User: The target is a bacterial CheX-like chemotaxis phosphatase domain: MKKRLMTAMKTSISEIMETMFFMPVEFGREVTLTQCKMDKKNNLACRLAFTGDASGSLILMAPEILMAEMAGNFMGEPSENLSEDHISGTLTEMLNMVCGNALSKTDSKVPFELGIPRMMDTSEISENQVFTIIETTESKMAIAVIID

The starting design is an 85-residue minibinder: DDDEESREAIQKMIRRLEFMIKLYRDPYPDKKRVDLLLEVLESMLREFKRNPPRNEEVSREFLRALDEALDIMKRLRRKIEEEEE

Co-folded model of the target and the binder:
């Protein structure tokens, strides 16, 4: 279940990034936030919990500048015209899409239920939390899949 | 130049609409979510109007997909309204 869920999450992220945000991605190694040189100060983070055959959560952390570009692609507007609500809404909607799409790909007999994604303070993320790096052409994001 | 580039852009939007239709068939209702997605759909319509494809079949395909996505958002809006008490 764990390995299949992680594979489904990566596949889903790639599909969503290409189709909704027009940004192809590649996946890097598993690292802590310190190891991947992501400065918590200029990053946004969001968490979505799910329940079902396996329960857990998905945490996404991305540079604010990258999220603004993604929101611009998503909304069809220059990023400088977007509000903070548009940018944070894009991040929460990304988690909705990624998690829902990924969980539908698992061969689970018990339906998964998604919580509501919530923005979180990056200081709430444990320094020991391991993330998988998601690389775009000029930037990177980090994602953690946590199984309870 | 520009007919092929415009056609590719619209076809990219059609693929996006089809993916949205697949993803949003039964999501949780939330007003901010519906508002954001409606802004996305409205922006796609504006781009279509600003740079319409010459090919009538591509235009019909886009508008059919847009109408289906809008119907999904209307269902989400009704679901939100039914949950308000």
């Amino acid at each position: 279940m764990k390995k299949r869920l992680m594979t489904a999450m990566k596949t889903s992220i790639s599909e969503i990034m290409e189709t909704m945000f027009f940004m192809p991605v590649e996946f890097g190694r598993e690292v802590t936030l310190t190891q991947c040189k992501m400065d918590k100060k200029n990053n946004l983070a969001c968490r979505l919990a799910f329940t079902g055959d396996a329960s857990g959560s998905l945490i996404l952390m991305a540079p604010e500048i990258l999220m603004a570009e993604m929101a611009g692609n998503f909304m069809g507007e220059p990023s400088e015209n977007l509000s903070e609500d548009h940018i944070s809404g894009t991040l929460t909607e990304m988690l909705n899409m990624v998690c829902g799409n990924a969980l539908s790909k698992t061969d689970s007999k018990v339906p998964f239920e998604l919580g509501i994604p919530r923005m979180m303070d990056t200081s709430e993320i444990s320094e020991n939390q391991v993330f998988t790096i998601i690389e775009t052409t000029e930037s990177k994001m980090a994602i953690a899949v946590i199984i309870d | 130049d520009d007919d092929e580039e415009s056609r590719e852009a619209i076809q990219k939007m059609i693929r996006r609409l089809e993916f949205m239709i697949k993803l949003y068939r039964d999501p949780y209702p939330d007003k901010k979510r519906v508002d954001l997605l409606l802004e996305v759909l409205e922006s796609m319509l504006r781009e279509f109007k600003r740079n319409p494809p010459r090919n009538e079949e591509v235009s019909r395909e886009f508008l059919r997909a847009l109408d289906e996505a809008l119907d999904i958002m209307k269902r989400l809006r009704r679901k939100i309204e039914e949950e308000e008490e």

Where do they meet?

Reply: The binder's first two helices cover a mostly helical site. There the target offers a nonpolar patch of I16, M20, F22, F74 and M75, a loop carrying G76 and E77, and a stretch from H86 to N101 that includes E93. All structures and outcomes here come from computer predictions, with nothing measured in a lab.

User: What does R16→M do in the binder's first helix?

Reply: This variant is predicted to bind better and becomes the working design. Arginine hydrogen-bonds to the backbone of target M20 and F74 and lies against both, plus F22. Methionine keeps only the packing on M20 and F74, so an uncharged side chain may suit this greasy patch.

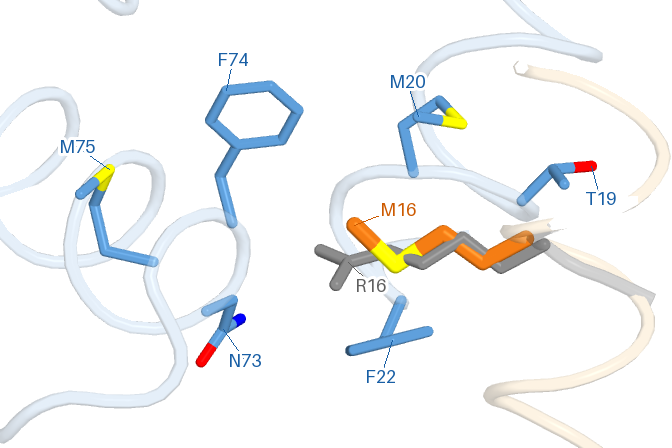
R16→M near target M20, F22 and F74, with the old side chain gray, the new one orange and the target blue. In every panel, a dashed line is a polar contact in that particular model; the description keeps to bonds found in a majority of the models.

User: And S43→G, in the second helix?

Reply: It is predicted to bind much worse, with no reliable pose. Glycine cannot make serine's hydrogen bonds to the backbone of target M75 and G76, and may also loosen the helix.

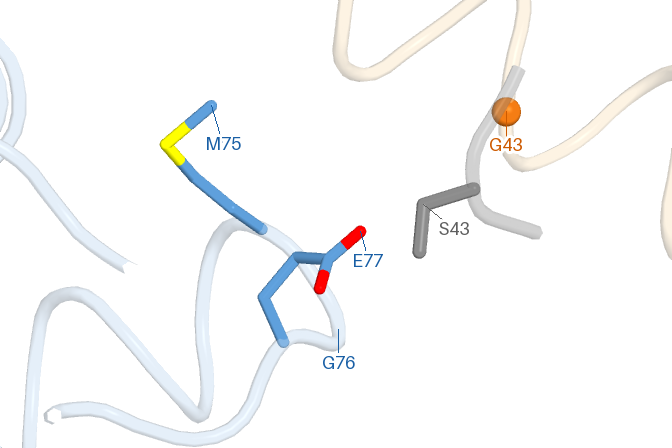
S43→G beside target M75, G76 and E77.

User: What about its neighbor, M44→L?

Reply: Predicted binding is far worse, so M44 stays. Neither side chain steadily touches the target, leaving the drop unexplained by contacts.

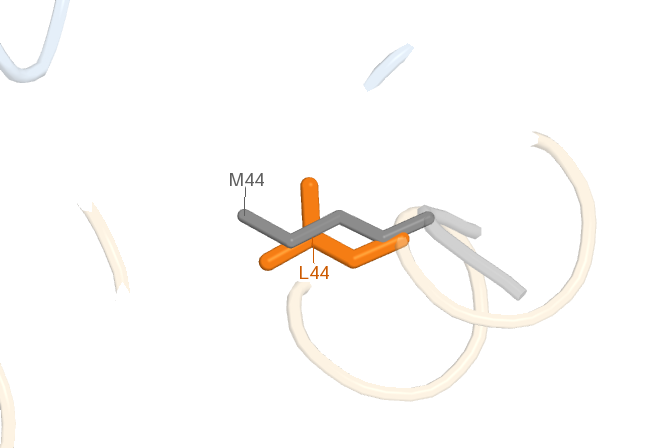
M44→L, with no target residue near enough to show.

User: How does L36→K fare?

Reply: The variant is predicted to bind much worse, and its placement is uncertain. Leucine rests on target F74, M75 and G89, where burying a charge is probably costly.

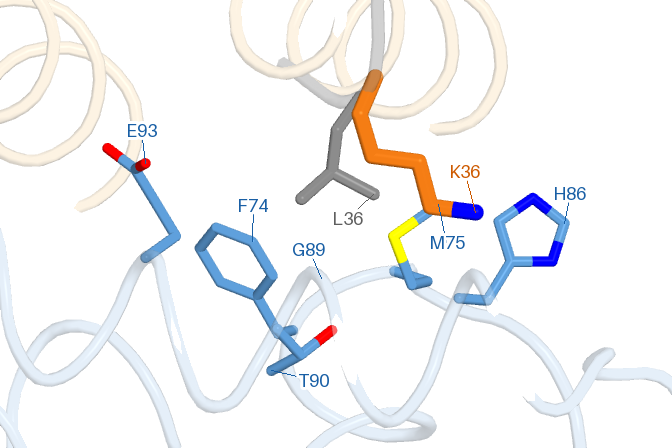
L36→K overlaid on the earlier pose, near target F74, M75 and G89.

User: And V40→E, one turn along?

Reply: Again the prediction is far worse binding, without a dependable pose. Valine covers target F74 and M75, which offer a carboxylate nothing to pair with. The working design still carries only R16→M.

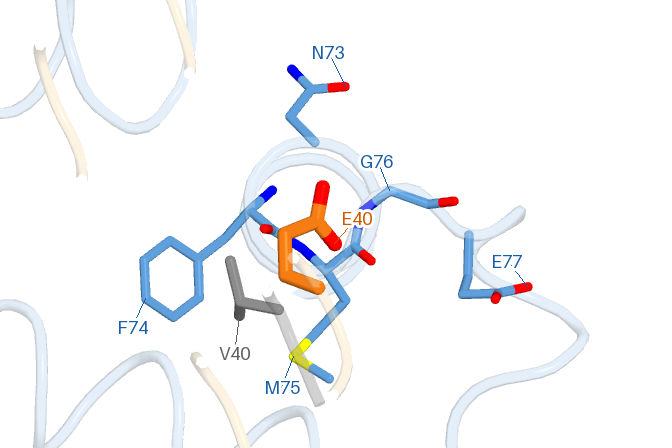
V40→E on the earlier pose, beside target F74 and M75.

User: What if Y28→N, L36→F, L37→I and L76→K come together?

Reply: The combination is predicted to bind better, and all four enter the working design. F36 lies on target G89, T90 and E93, away from leucine's F74 and M75, perhaps using the room over the glycine. I37 keeps leucine's current contact with target F74 and adds E93. Binder positions 28 and 76 make no steady contact on either side of this change. No single mutation can be credited.

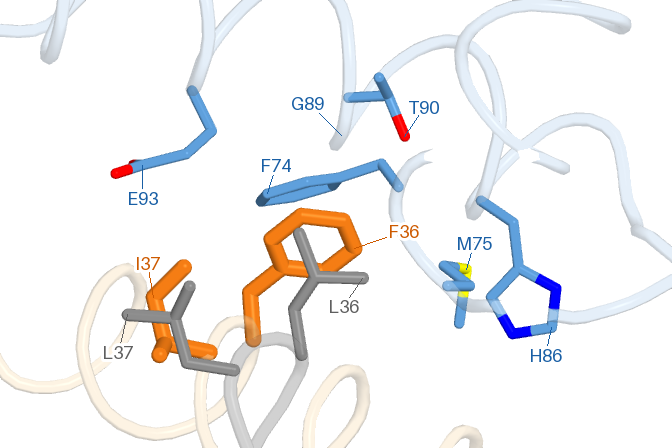
L36→F and L37→I among target F74, G89, T90 and E93.

User: What about E47→K in the second helix?

Reply: It is predicted to bind worse and is dropped. Lysine leans on target G76, which glutamate only grazes, but forms no salt bridge with E77. Binder M13 loses target F22 while Y24 gains packing on E93, so the cause is unclear.

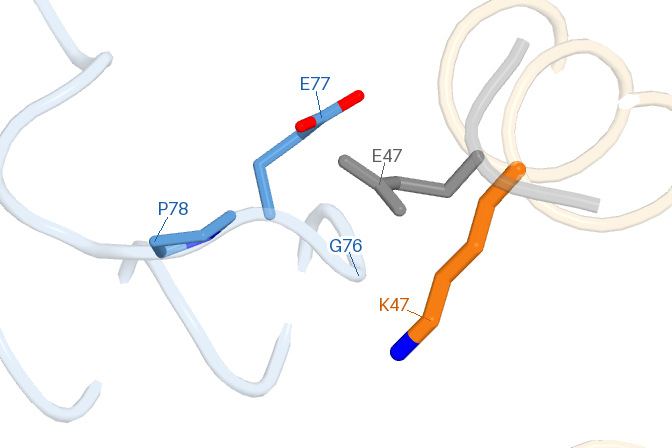
E47→K near target G76, E77 and P78.

User: And K12→F, R15→Y and F36→I?

Reply: Predicted binding is much worse, with no trustworthy pose. The mutations replace K12 on target F22, R15 at the edge of target T19, and the ring over G89. Any of them could be responsible.

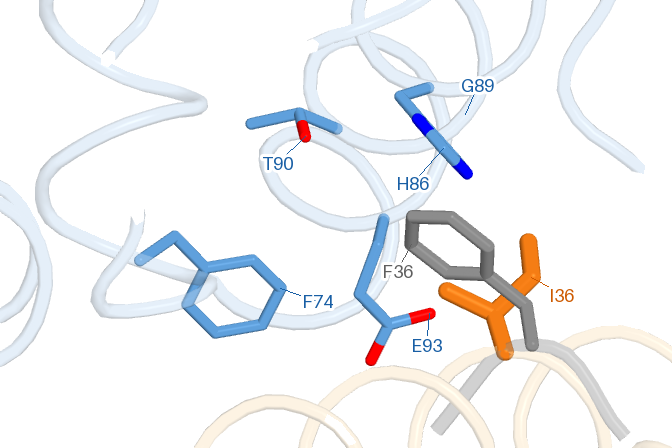
F36→I overlaid on the earlier pose, near target G89, T90 and E93.

User: How about L23→E, Y24→R, F36→L and S43→K?

Reply: This set is predicted to bind worse. The pose shifts, and E23 lacks leucine's packing on target M97 and N101. R24 trades a hydrogen bond to target E93 for one to N96, L36 returns to F74 and M75, and K43 bonds to the backbone of N73 instead of M75. The first helix also leaves target F22, so lost nonpolar contact may contribute.

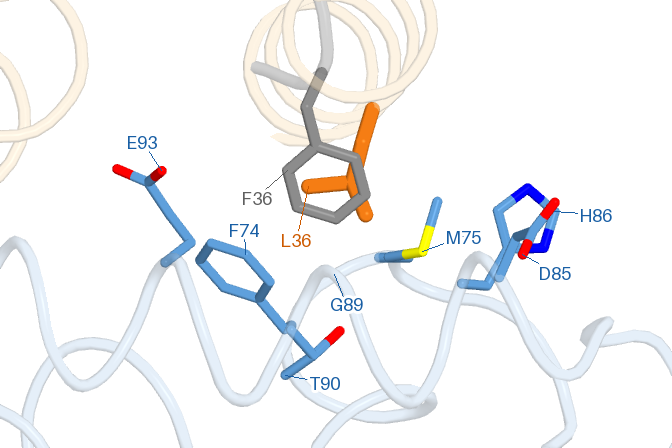
F36→L near target F74, M75, H86 and G89.

User: What do M16→E, L23→I, F36→W and S43→T do?

Reply: They are predicted to bind far worse together, and no clear pose emerges. A charge facing target M20 and F74, or an oversized ring at G89, is a plausible cause, though neither is isolated.

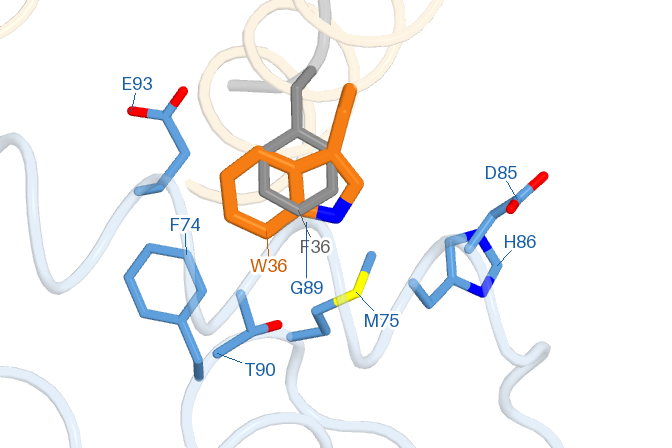
F36→W near target H86, G89, T90 and E93.

User: And R33→N, E39→V and S43→K, all in the second helix?

Reply: Much worse binding is predicted. N33 keeps a hydrogen bond to target E93 but loses arginine's salt bridge, and V39 gives up the bond to H86. K43 bonds to the backbone of target G76 in place of serine's links to M75 and E77. Binder R46 loses its salt bridge to E77 too, suggesting that these polar links matter collectively.

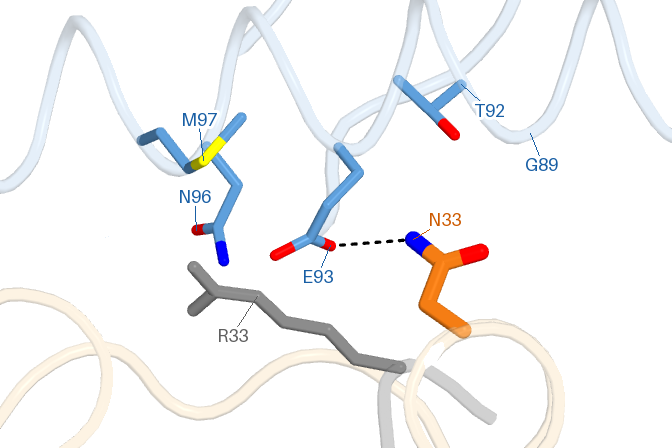
R33→N beside target E93 and N96.

User: What about D1→P, F19→L and L66→H?

Reply: This variant is predicted to bind much worse, so the working design is unchanged. L19 keeps target T19 and M20 but misses I16, which phenylalanine reaches. Binder positions 1 and 66 make no steady contact, though changes there could affect the fold.

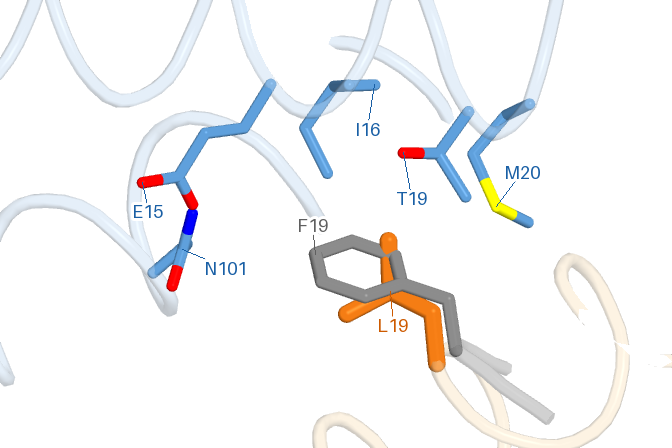
F19→L near target I16, T19 and M20.

User: What does M44→L do in the present working design?

Reply: Here it is predicted to bind better, and it is kept. Methionine now brushes target F74 and M75, and leucine settles against M75. The four mutations adopted since the earlier comparison may have brought this position within reach.

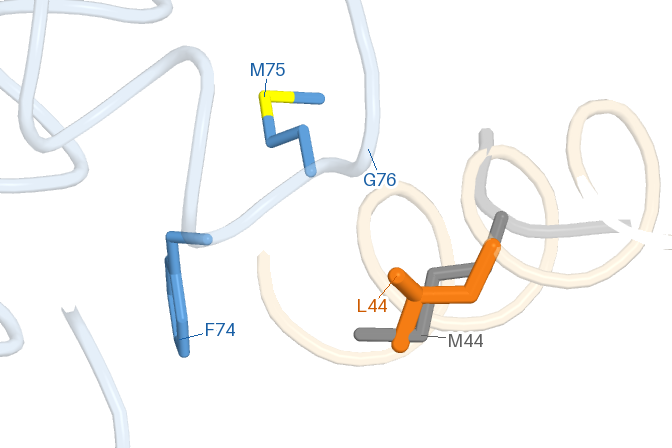
M44→L beside target F74, M75 and G76.

User: And S43→G on that background?

Reply: Predicted binding is worse, so serine stays. Glycine forfeits hydrogen bonds to target E77 and the M75 backbone, and binder L44 loses M75. New packing by binder F36 and E39 on M75 apparently does not compensate.

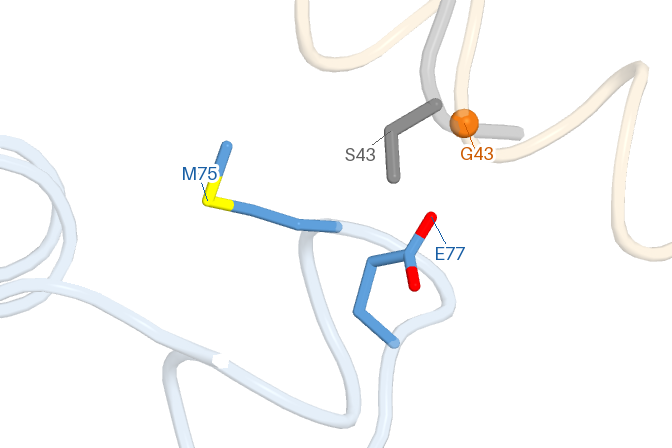
S43→G near target M75 and E77.

User: How do M20→V, R33→Q and I37→H fare?

Reply: The trio is predicted to bind far worse, with no convincing pose. It shortens a side chain resting on target M20 and F74, removes the charge paired with E93, and makes another E93 contact polar. Their effects cannot be separated.

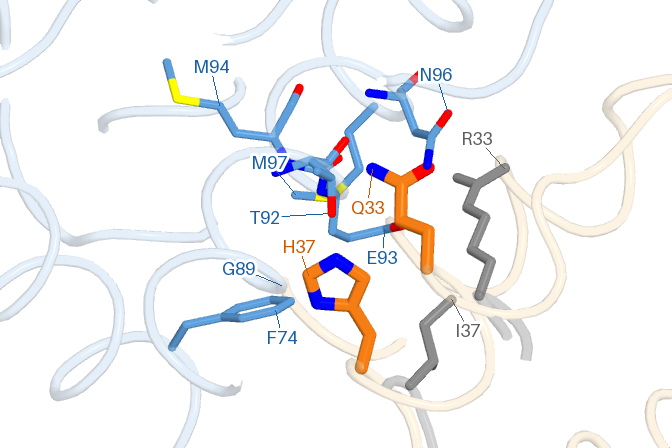
R33→Q and I37→H on the earlier pose, near target F74, E93 and N96.

User: What about K12→I alone, in the first helix?

Reply: It is predicted to bind much worse. The pose moves, with I12 on target E15 and T19 instead of lysine's F22. Binder M16 loses target F22 and F74, and binder F19 loses I16, so lysine may help keep this helix seated.

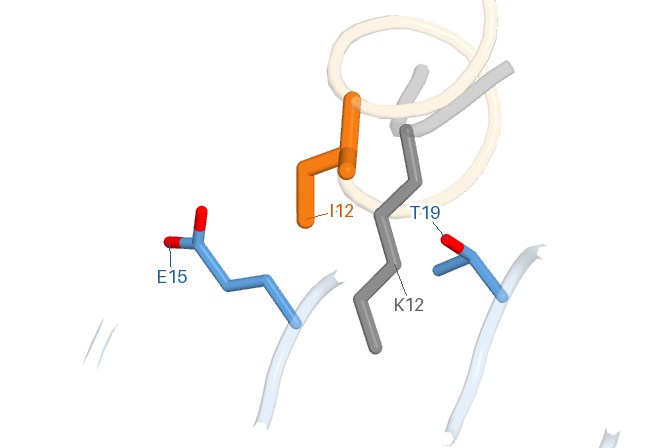
K12→I near target E15 and T19, with the old binder laid onto the new pose.

User: And F36→Y?

Reply: Far worse binding is predicted, and the pose becomes uncertain. Phenylalanine fits against target H86, G89, T90 and E93, which may leave no room or partner for an added hydroxyl.

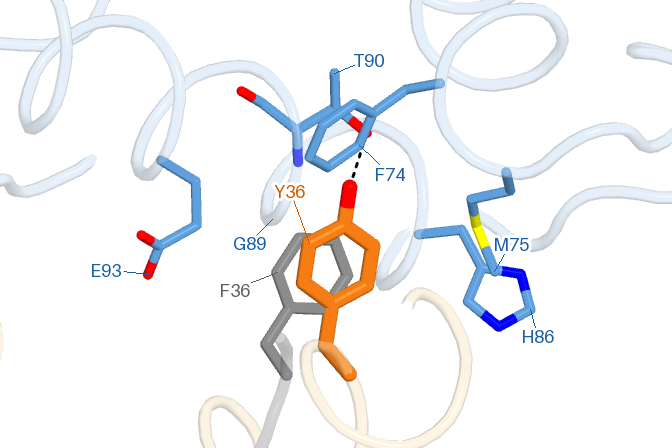
F36→Y among target H86, G89, T90 and E93.

User: What happens with M16→A, P29→M and E47→A?

Reply: This variant is predicted to bind better and becomes the working design. A16 touches only target M20, giving up F22 and F74, while position 29 makes no steady contact either way. A47 keeps the packing on target G76, and binder R50 takes over the E77 salt bridge from R46. Removing a negative charge near E77 may help, but no mutation is isolated.

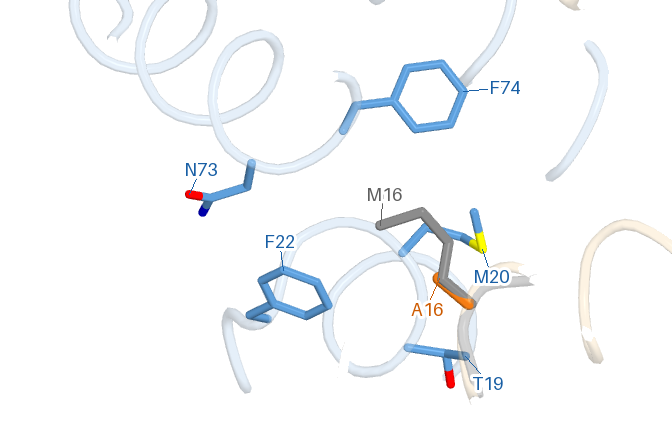
M16→A near target M20, F22 and F74.

User: Which design is best overall?

Reply: That one, which has a confidently modelled interface and is predicted to bind far better than the start. It carries R16→A, Y28→N, P29→M, L36→F, L37→I, M44→L, E47→A and L76→K.

Its sequence is: DDDEESREAIQKMIRALEFMIKLYRDPNMDKKRVDFILEVLESLLRAFKRNPPRNEEVSREFLRALDEALDIMKRKRRKIEEEEE

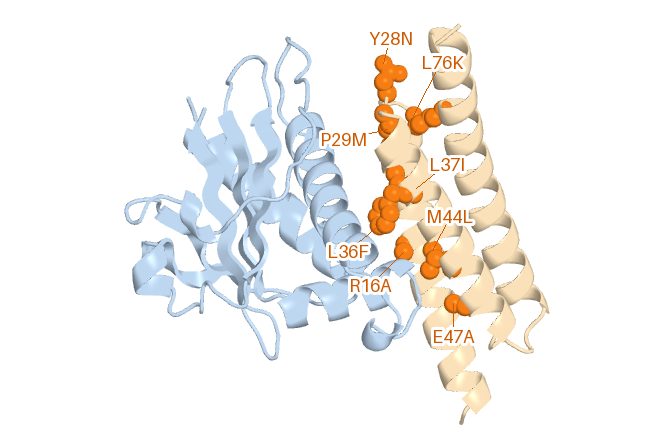
The final complex, with the target pale blue, the binder pale orange and side chains that differ from the start as orange spheres.

User: So what does this target want from a binder?

Reply: The predictions favor nonpolar side chains on its greasy surfaces: binder F19 and M20 around target M20, L23 on M97, and V40 and, in the later designs, L44 on M75. They also favor an uncharged residue at binder position 16, K12 against target F22, and F36 over G89 and T90.

Around that core, the best model keeps polar links from binder S43 to the M75 backbone, Y24 and R33 to E93, E39 to H86, and R50 to E77. Apart from S43, these rest on modelled contacts or combined mutations.

The predictions disfavor lysine or tyrosine at binder position 36, glutamate at 40, glycine at 43, isoleucine at 12 and lysine at 47. As M44→L shows, a mutation's predicted effect can reverse when the rest of the binder changes.